# Fitting a helical minibinder to RcnR

How can one small protein cover oily and charged surface at once? The site considered here lies on RcnR, a transcriptional repressor of nickel and cobalt homeostasis from the Parcubacteria group. Its helices display leucines, isoleucines and alanines among glutamates and arginines. Covering nonpolar groups releases water favorably, but covering charges is costly unless they gain new partners.

Target sequence: MENKKKSCPEKLLNRVSRIEGQVRGLKKMLESGSGDCNKVIAQVLAVREAVASLGAEILQEELVCKISDRKKIDEKQILKLLKMR

The binder has 65 residues, arranged as two helices joined by a loop.

Starting sequence: SLRRFLARILRELRRSFRRRAERVVRIAAELGVPDPDGVAARLSASQNRILNDFESRIASALRRS

In silico complex, binder last:
């Protein structure tokens, strides 16, 4: 168990790396000028879905950590974050 | 109670994921992106994996606490 020096699971970092790749692909489409509008929009939708999923996974890790450590959960803040999705 | 709150959170996440998936599939079909059935299948699989993992981890954490 990695203690106090890790705050994010490696799973979350892997998802961030995938999002970086998707955004880099979008940048290349725009730089080349070869992507049609529909393909660019589809890639934007894919990035949006990946970021939303990352948000849900971060919320999940926060809740699991608080429960495991018997820490208090700010329910109003969690519900507010959930509604922003 | 904590259990009721977490059950509400899971229910809201499932509802939010379903609404988002429906919107993405509708927009993808409207735009004519390739392989719309594949888009729907990948999205559903990804969402189910996240939601099932969340439910399992919460249940385990509650048993330990």
């Amino acid at each position: 168990m990695e203690n106090k020096k890790k705050s994010c699971p490696e799973k979350l970092l892997n998802r961030v790396s995938r999002i970086e790749g998707q955004v880099r692909g979008l940048k290349k489409m725009l730089e080349s000028g070869s992507g049609d509008c529909n393909k660019v929009i589809a890639q934007v939708l894919a990035v949006r879905e990946a970021v939303a999923s990352l948000g849900a996974e971060i919320l999940q890790e926060e809740l699991v950590c608080k429960i495991s450590d018997r820490k208090k959960i700010d329910e109003k803040q969690i519900l507010k974050l959930l509604k922003m999705r | 109670s904590l259990r009721r709150f977490l059950a509400r959170i899971l229910r809201e996440l499932r509802r939010s994921f379903r609404r988002r998936a429906e919107r993405v599939v509708r927009i993808a079909a409207e735009l004519g992106v390739p392989d719309p059935d594949g888009v729907a299948a990948r999205l559903s699989a990804s969402q189910n994996r996240i939601l099932n993992d969340f439910e399992s981890r919460i249940a385990s954490a509650l048993r330990r606490s």

Every structure and every verdict on binding here is computed, not measured. Each design adds substitutions to the template, meaning the best design so far, and is compared with it. All substitutions are in the binder, and target residues are marked as such.

## The nonpolar patch around target L79

What does F5→L + L13→V + S16→I do to the first helix? The design ranks lower than the starting template. In that template, F5 rests against target E75, I78 and L79, L13 meets target L82, and S16 grazes target R85. The variant cannot be placed reliably, so its contacts are unknown. Shrinking two nonpolar side chains may loosen the fit, though the three substitutions cannot be judged separately.

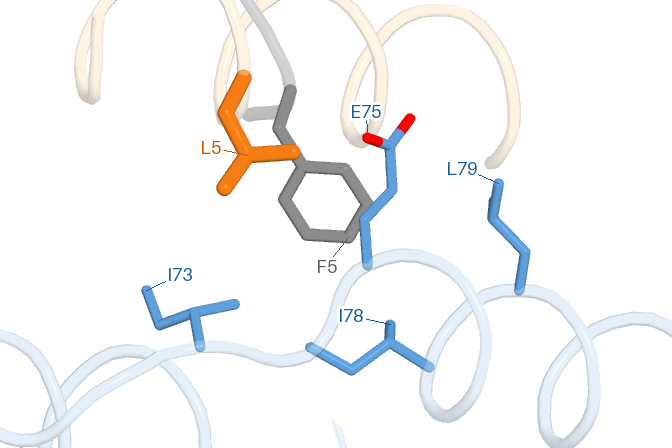
F5→L beside target I73, E75, I78 and L79, with the old side chain gray, the new one orange and target residues blue. Throughout, dashed lines are the polar contacts of just the one model drawn; the text goes by what most predictions agree on, which may be fewer bonds.

How does L2→V + F5→R + R20→M fare on the same helix? It scores far below the template and has no dependable pose. L2 only brushes target I73, but F5 covers nonpolar surface, and R20 lies against target A52 while forming a salt bridge with target E49. Putting a charge on an oily patch and removing one from an ion pair are both plausible costs.

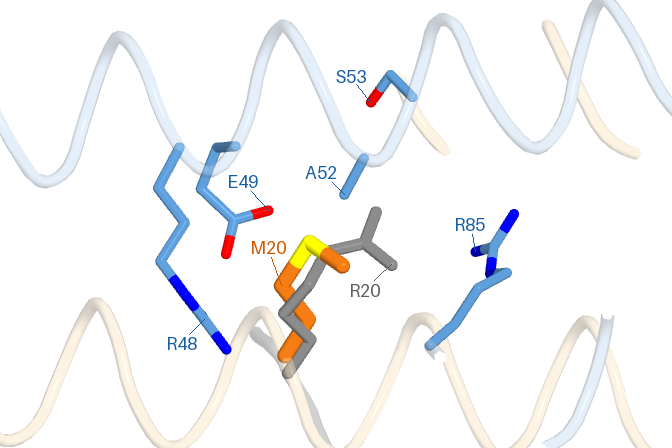
R20→M, laid onto the earlier design's pose, with target R48, E49, A52 and R85.

What follows from I9→Q + L62→F + R64→L, spread over both helices? The design is predicted to bind far worse, and its placement is uncertain. In the template, I9 nestles among target I78, L79 and L82, whereas L62 and R64 hardly reach the target. The glutamine is the natural suspect, since those hydrocarbon side chains offer its amide no hydrogen bonds, but it is not tested alone.

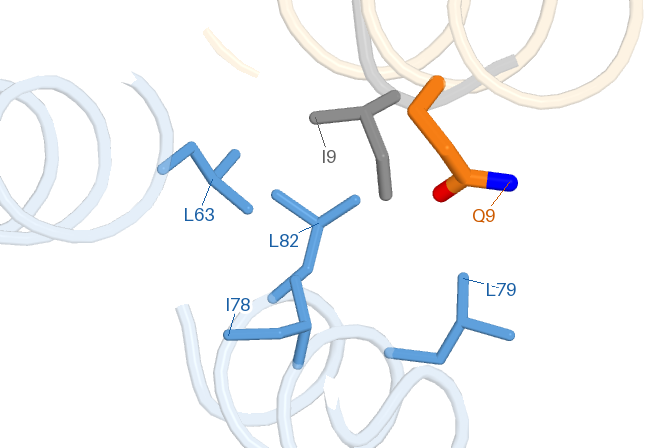
I9→Q, laid onto the earlier design's pose, with target L63, I78, L79 and L82.

Where does L2→W + F54→S, one substitution in each helix, rank? Far lower, with no reliable model of the complex. F54 lies across target Q60 and L63, and serine is probably too small and polar to replace that ring. The bulky tryptophan, at a fringe position near target I73, may also contribute.

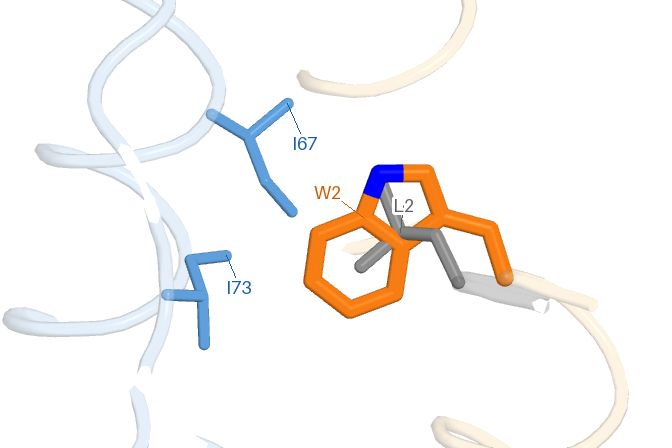
L2→W near target I67 and I73.

## The charged middle and the two ends of the site

What is the effect of R23→E + L31→A, late in the first helix? The pair is predicted to boost binding and becomes the template. R23 sits close to target R48, positive against positive, while E23 forms a salt bridge with it. A31 still touches target I41, as the leucine does. Turning repulsion into attraction is the likelier explanation, although the two substitutions arrive together.

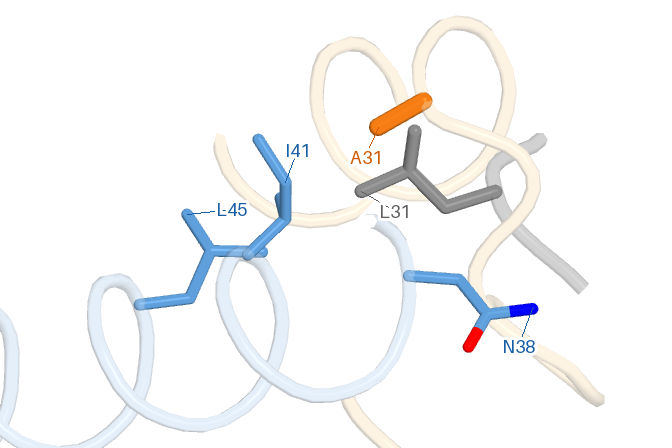
L31→A beside target N38, I41 and L45.

What happens with A61→F alone, near the end of the second helix? It scores below the template. A61 sits against target I67, and the phenylalanine variant has no trustworthy pose. The ring may need more room than this spot offers: a nonpolar neighbor does not guarantee space for a larger nonpolar side chain.

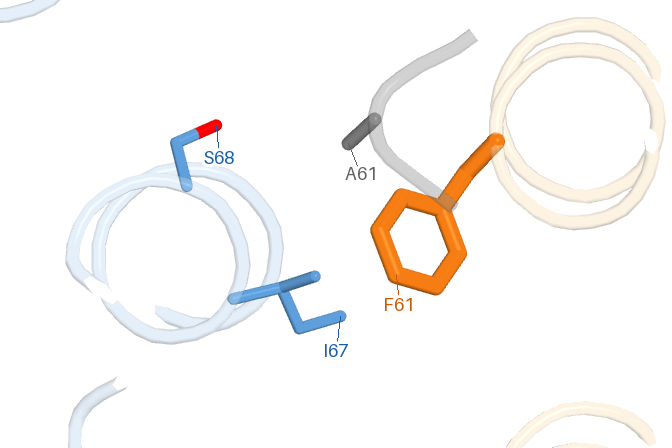
A61→F beside target I67 and S68.

How does Q47→Y, midway along the second helix, compare? It ranks about level, and the template keeps Q47. The glutamine only skims target E49, while the tyrosine makes a hydrogen bond to it. Such a bond replaces bonds to water, which may be why it brings no clear gain.

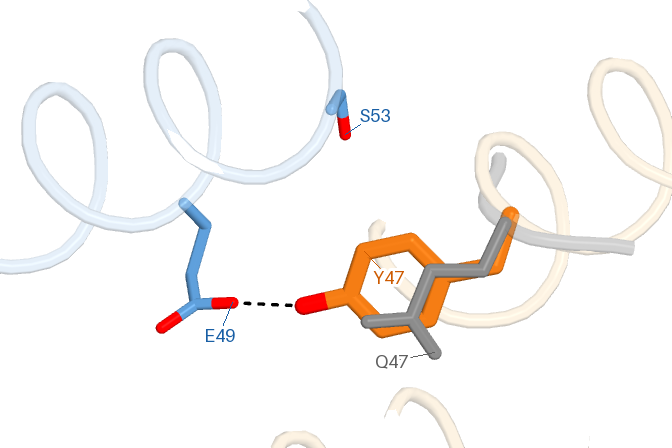
Q47→Y with target E49 and S53.

What comes of reversing a charge on each helix with R19→E + D53→R? The design is predicted to bind better, and both substitutions are carried forward. Neither old residue holds a steady target contact in the template. E19 now forms a salt bridge with target R85, while R53 forms one with target E61 and hydrogen-bonds to target Q60. These pairings may outweigh the closeness of R53 to the positive target K11. Elsewhere, V24 gains contact with target L45 and F54 with target L59, while R20 loses its packing against target E49 but keeps the salt bridge.

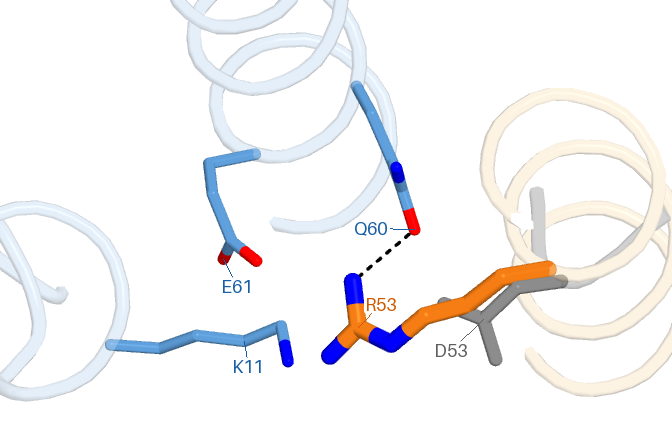
D53→R with target K11, Q60 and E61.

What does V24→M + V33→I, in the first helix and the loop, change? The design scores about the same and is not kept. M24 retains target L45 and also reaches target E49, and I33 extends the valine's contact with target A42 to target N38 and I41. However, the backbone of G32 loses its hydrogen bond to target N38, so gains and losses may cancel.

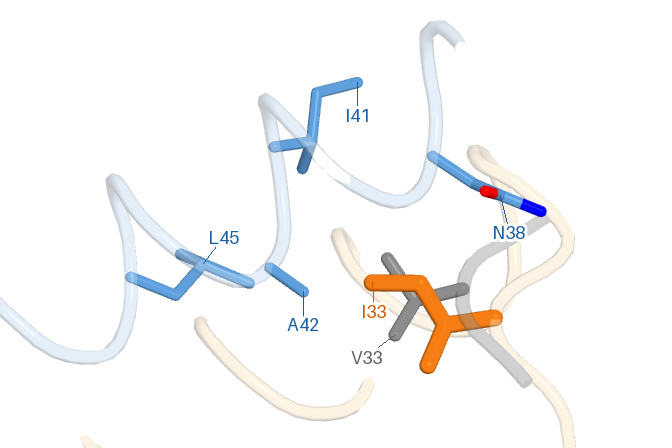
V33→I among target N38, I41, A42 and L45.

How does the first helix take R20→Y + A28→V? The pair is predicted to diminish binding greatly, leaving no convincing pose. Tyrosine cannot reproduce the salt bridge between R20 and target E49, and valine puts a branched side chain where A28 just reaches target L45. Both designs that replace R20 fall far, which suggests that it matters, though each carries other substitutions.

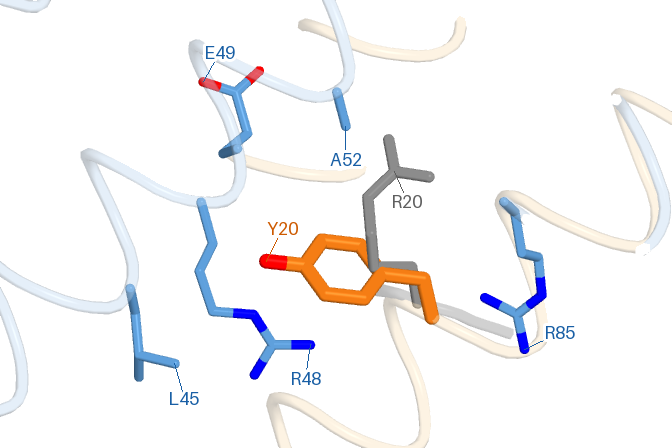
R20→Y with target L45, R48, E49, A52 and R85.

What about E23→R + R57→Q + S65→M, across both helices and the tail? This design ranks far lower and cannot be positioned with confidence. It gives up the salt bridge from E23 to target R48 and that from R57 to target E61. R57 also hydrogen-bonds to target Q60 and leans on target V64, whereas S65 is peripheral. The lost charge pairing is a reasonable explanation.

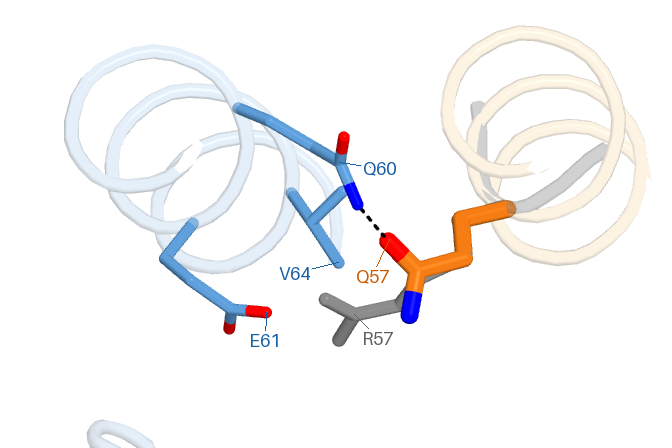
R57→Q with target Q60, E61 and V64.

## Around target L82 and E49

What does S16→N do by itself in the middle of the first helix? It scores above the template and is carried forward. Where serine merely grazes target R85, asparagine hydrogen-bonds to the backbone of target L82. R20 also gains contact with target R48, and Q47 a hydrogen bond to target E49. Here the credit belongs to a single substitution, probably because the longer amide reaches a backbone partner that serine does not.

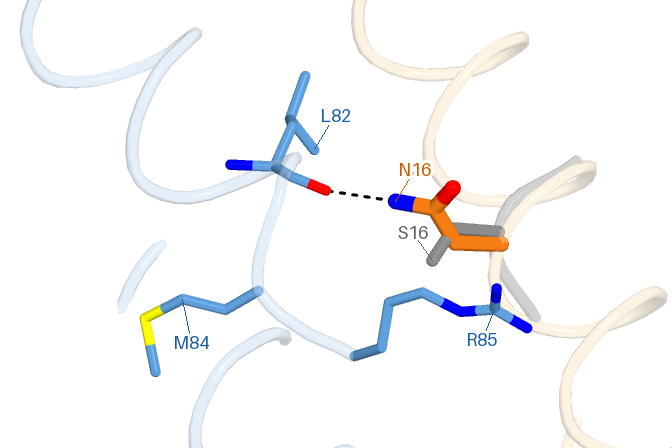
S16→N beside target L82, M84 and R85.

Where does I9→W + L43→D, one change per helix, land? Far below the template. W9 keeps target L79 and L82 but trades target I78 for target Q60 and L63. Although L2 and F5 gain contacts, L6 loses target L63, and L13 and F17 lose target A56, as though the large ring shifts the helix. Meanwhile D43 puts a negative charge against target E49, where leucine offers neutral packing. Either change could be costly.

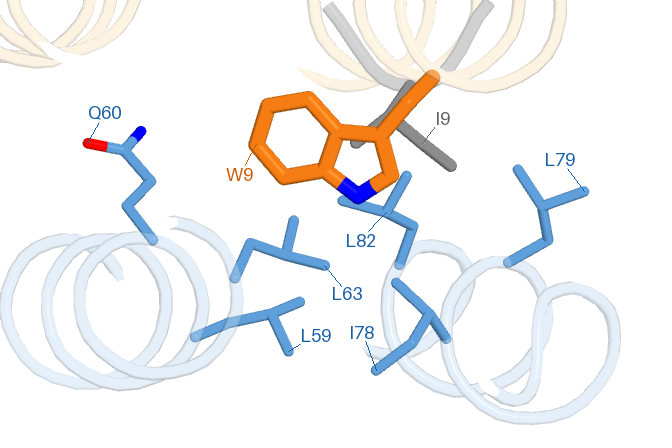
I9→W among target Q60, L63, I78, L79 and L82.

How does L43→A + L62→M fare on the second helix? It is predicted to bind far worse. Like the leucines they replace, A43 touches target E49 and M62 touches target I67. Other contacts rearrange, and R53 loses its hydrogen bond to target Q60. Alanine presumably covers less surface, but the contacts do not explain so large a fall.

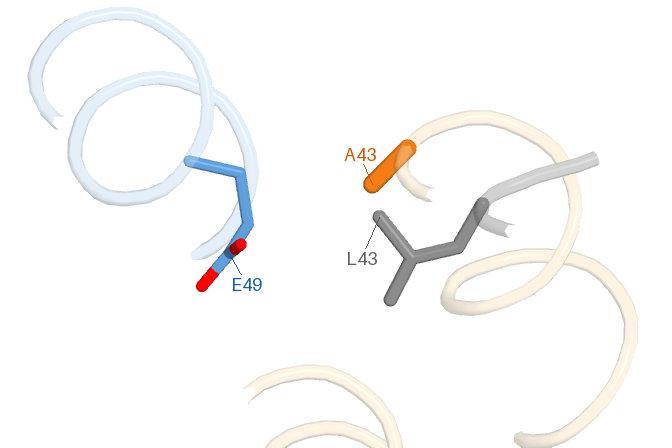
L43→A beside target E49.

What results from L43→R + Q47→Y, a helical turn apart? The design ranks far lower. R43 touches target A46 as well as target E49, but forms no salt bridge. Y47 lies against target S53 and A56, giving up the glutamine's hydrogen bond to target E49, and L6, F17 and R53 each lose a contact. Q47→Y alone is neutral on an earlier template, so suspicion falls on position 43. Designs with aspartate, alanine or arginine there all fall far, hinting that leucine's nonpolar bulk matters.

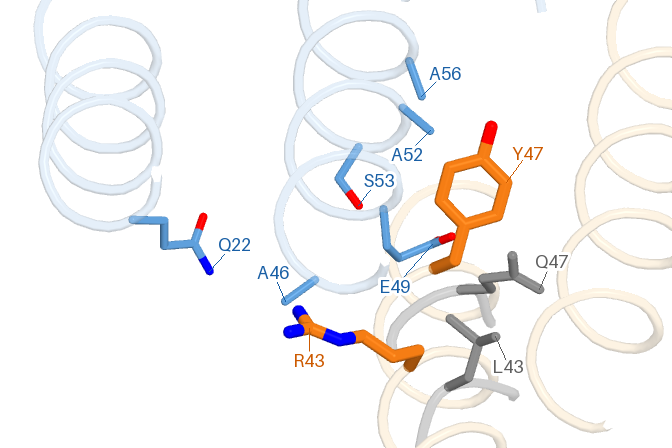
L43→R + Q47→Y with target A46, E49, A52, S53 and A56.

## Along the binder's first helix

What is the outcome of I9→V + V24→N + A28→M? The trio is predicted to boost binding and becomes the template. V9 keeps target L82 but lets go of target I78 and L79. N24 preserves the valine's contact with target L45 and adds hydrogen bonds to target R48 and E49, as suits an amide that can both accept and donate. M28 settles against target L45, which alanine scarcely reaches. The gains at 24 and 28 may outweigh the reduced contact at 9, but none is isolated.

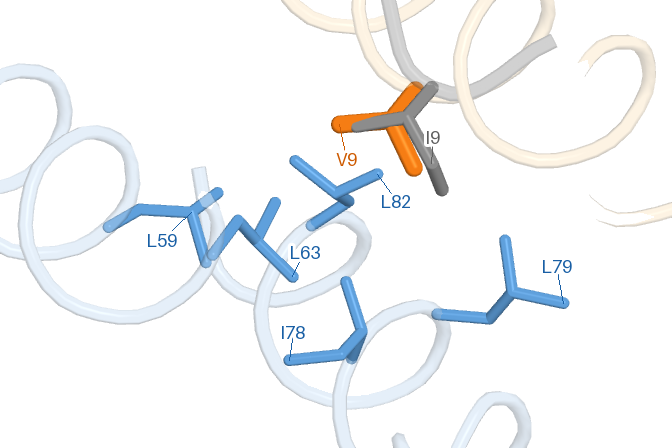
I9→V among target L59, L63, I78, L79 and L82.

What do the aromatic rings of L6→Y + L13→F bring? The design scores below the template. Where L6 makes only glancing contact, Y6 touches target L63, I67 and I73 and hydrogen-bonds to the backbone of target L63. F13 keeps target L82 and adds target A56 and L59, while F17 loses target A52. These mostly richer contacts do not account for the result, though crowding is possible.

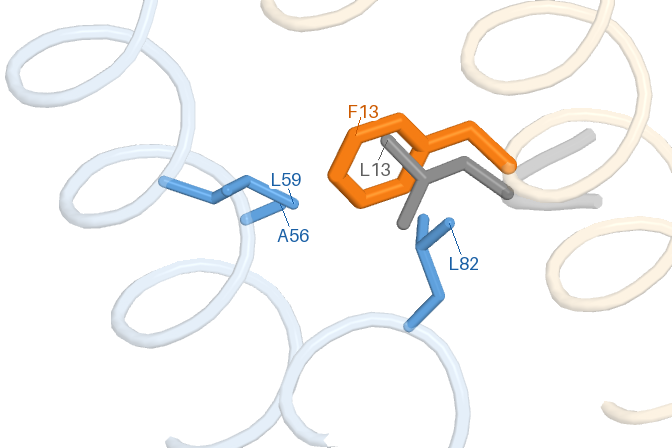
L13→F with target A56, L59 and L82.

How does F5→L + S65→A, at opposite ends of the chain, compare? It is predicted to bind worse. L5 retains target E75 but loses target I78 and L79, and F17 loses target A52 and A56. The tail, only loosely in touch before, gains a backbone hydrogen bond from A65 to target R70. That apparently does not make up for the lost packing, in keeping with the other designs that replace F5.

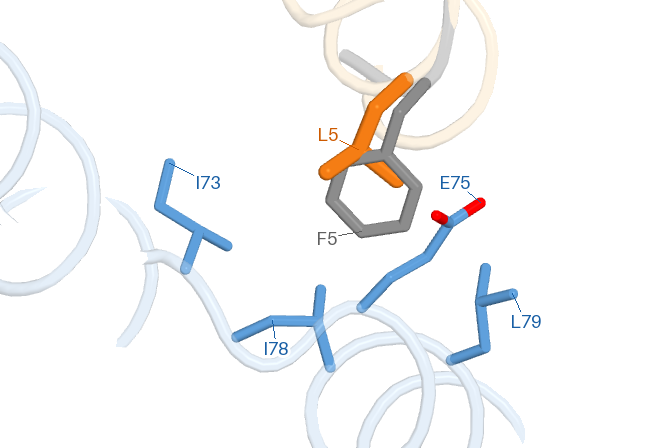
F5→L beside target I73, E75, I78 and L79.

## The whole interface

The best design overall carries I9→V + S16→N + R19→E + R23→E + V24→N + A28→M + L31→A + D53→R. It ranks far higher than the start, and its interface is predicted with confidence.

Final sequence: SLRRFLARVLRELRRNFRERAEENVRIMAEAGVPDPDGVAARLSASQNRILNRFESRIASALRRS

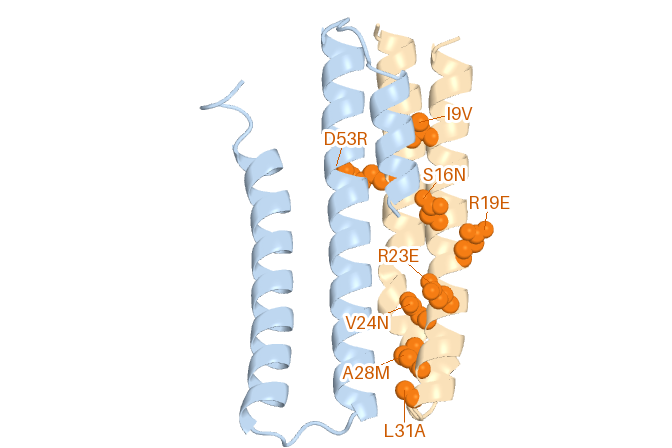
The final complex, with the target pale blue, the binder pale orange and side chains that differ from the start as orange spheres.

The predictions favor nonpolar side chains sized to their places: phenylalanine at 5 over target I78 and L79, valine or isoleucine at 9, and leucine at 13 by target L82. They also favor methionine at 28 and leucine at 43 by target L45, phenylalanine at 54 on target L59 and L63, and alanine at 61 against target I67.

Among polar positions, they favor complementary partners: arginine at 20 for target E49, glutamate at 23 for target R48 and R85, and arginines at 53 and 57 for target Q60 and E61. Asparagine serves the backbone of target L82 from position 16, and target R48 and E49 from position 24. E19 is retained, but its salt bridge is absent from the final model.

Most of these preferences are inferred from grouped substitutions. With that caution, the predictions argue against replacing F5, R20, L43 or F54, placing a polar or very large residue at 9, restoring a positive charge at 23, or adding aromatic bulk at 6, 13 or 61.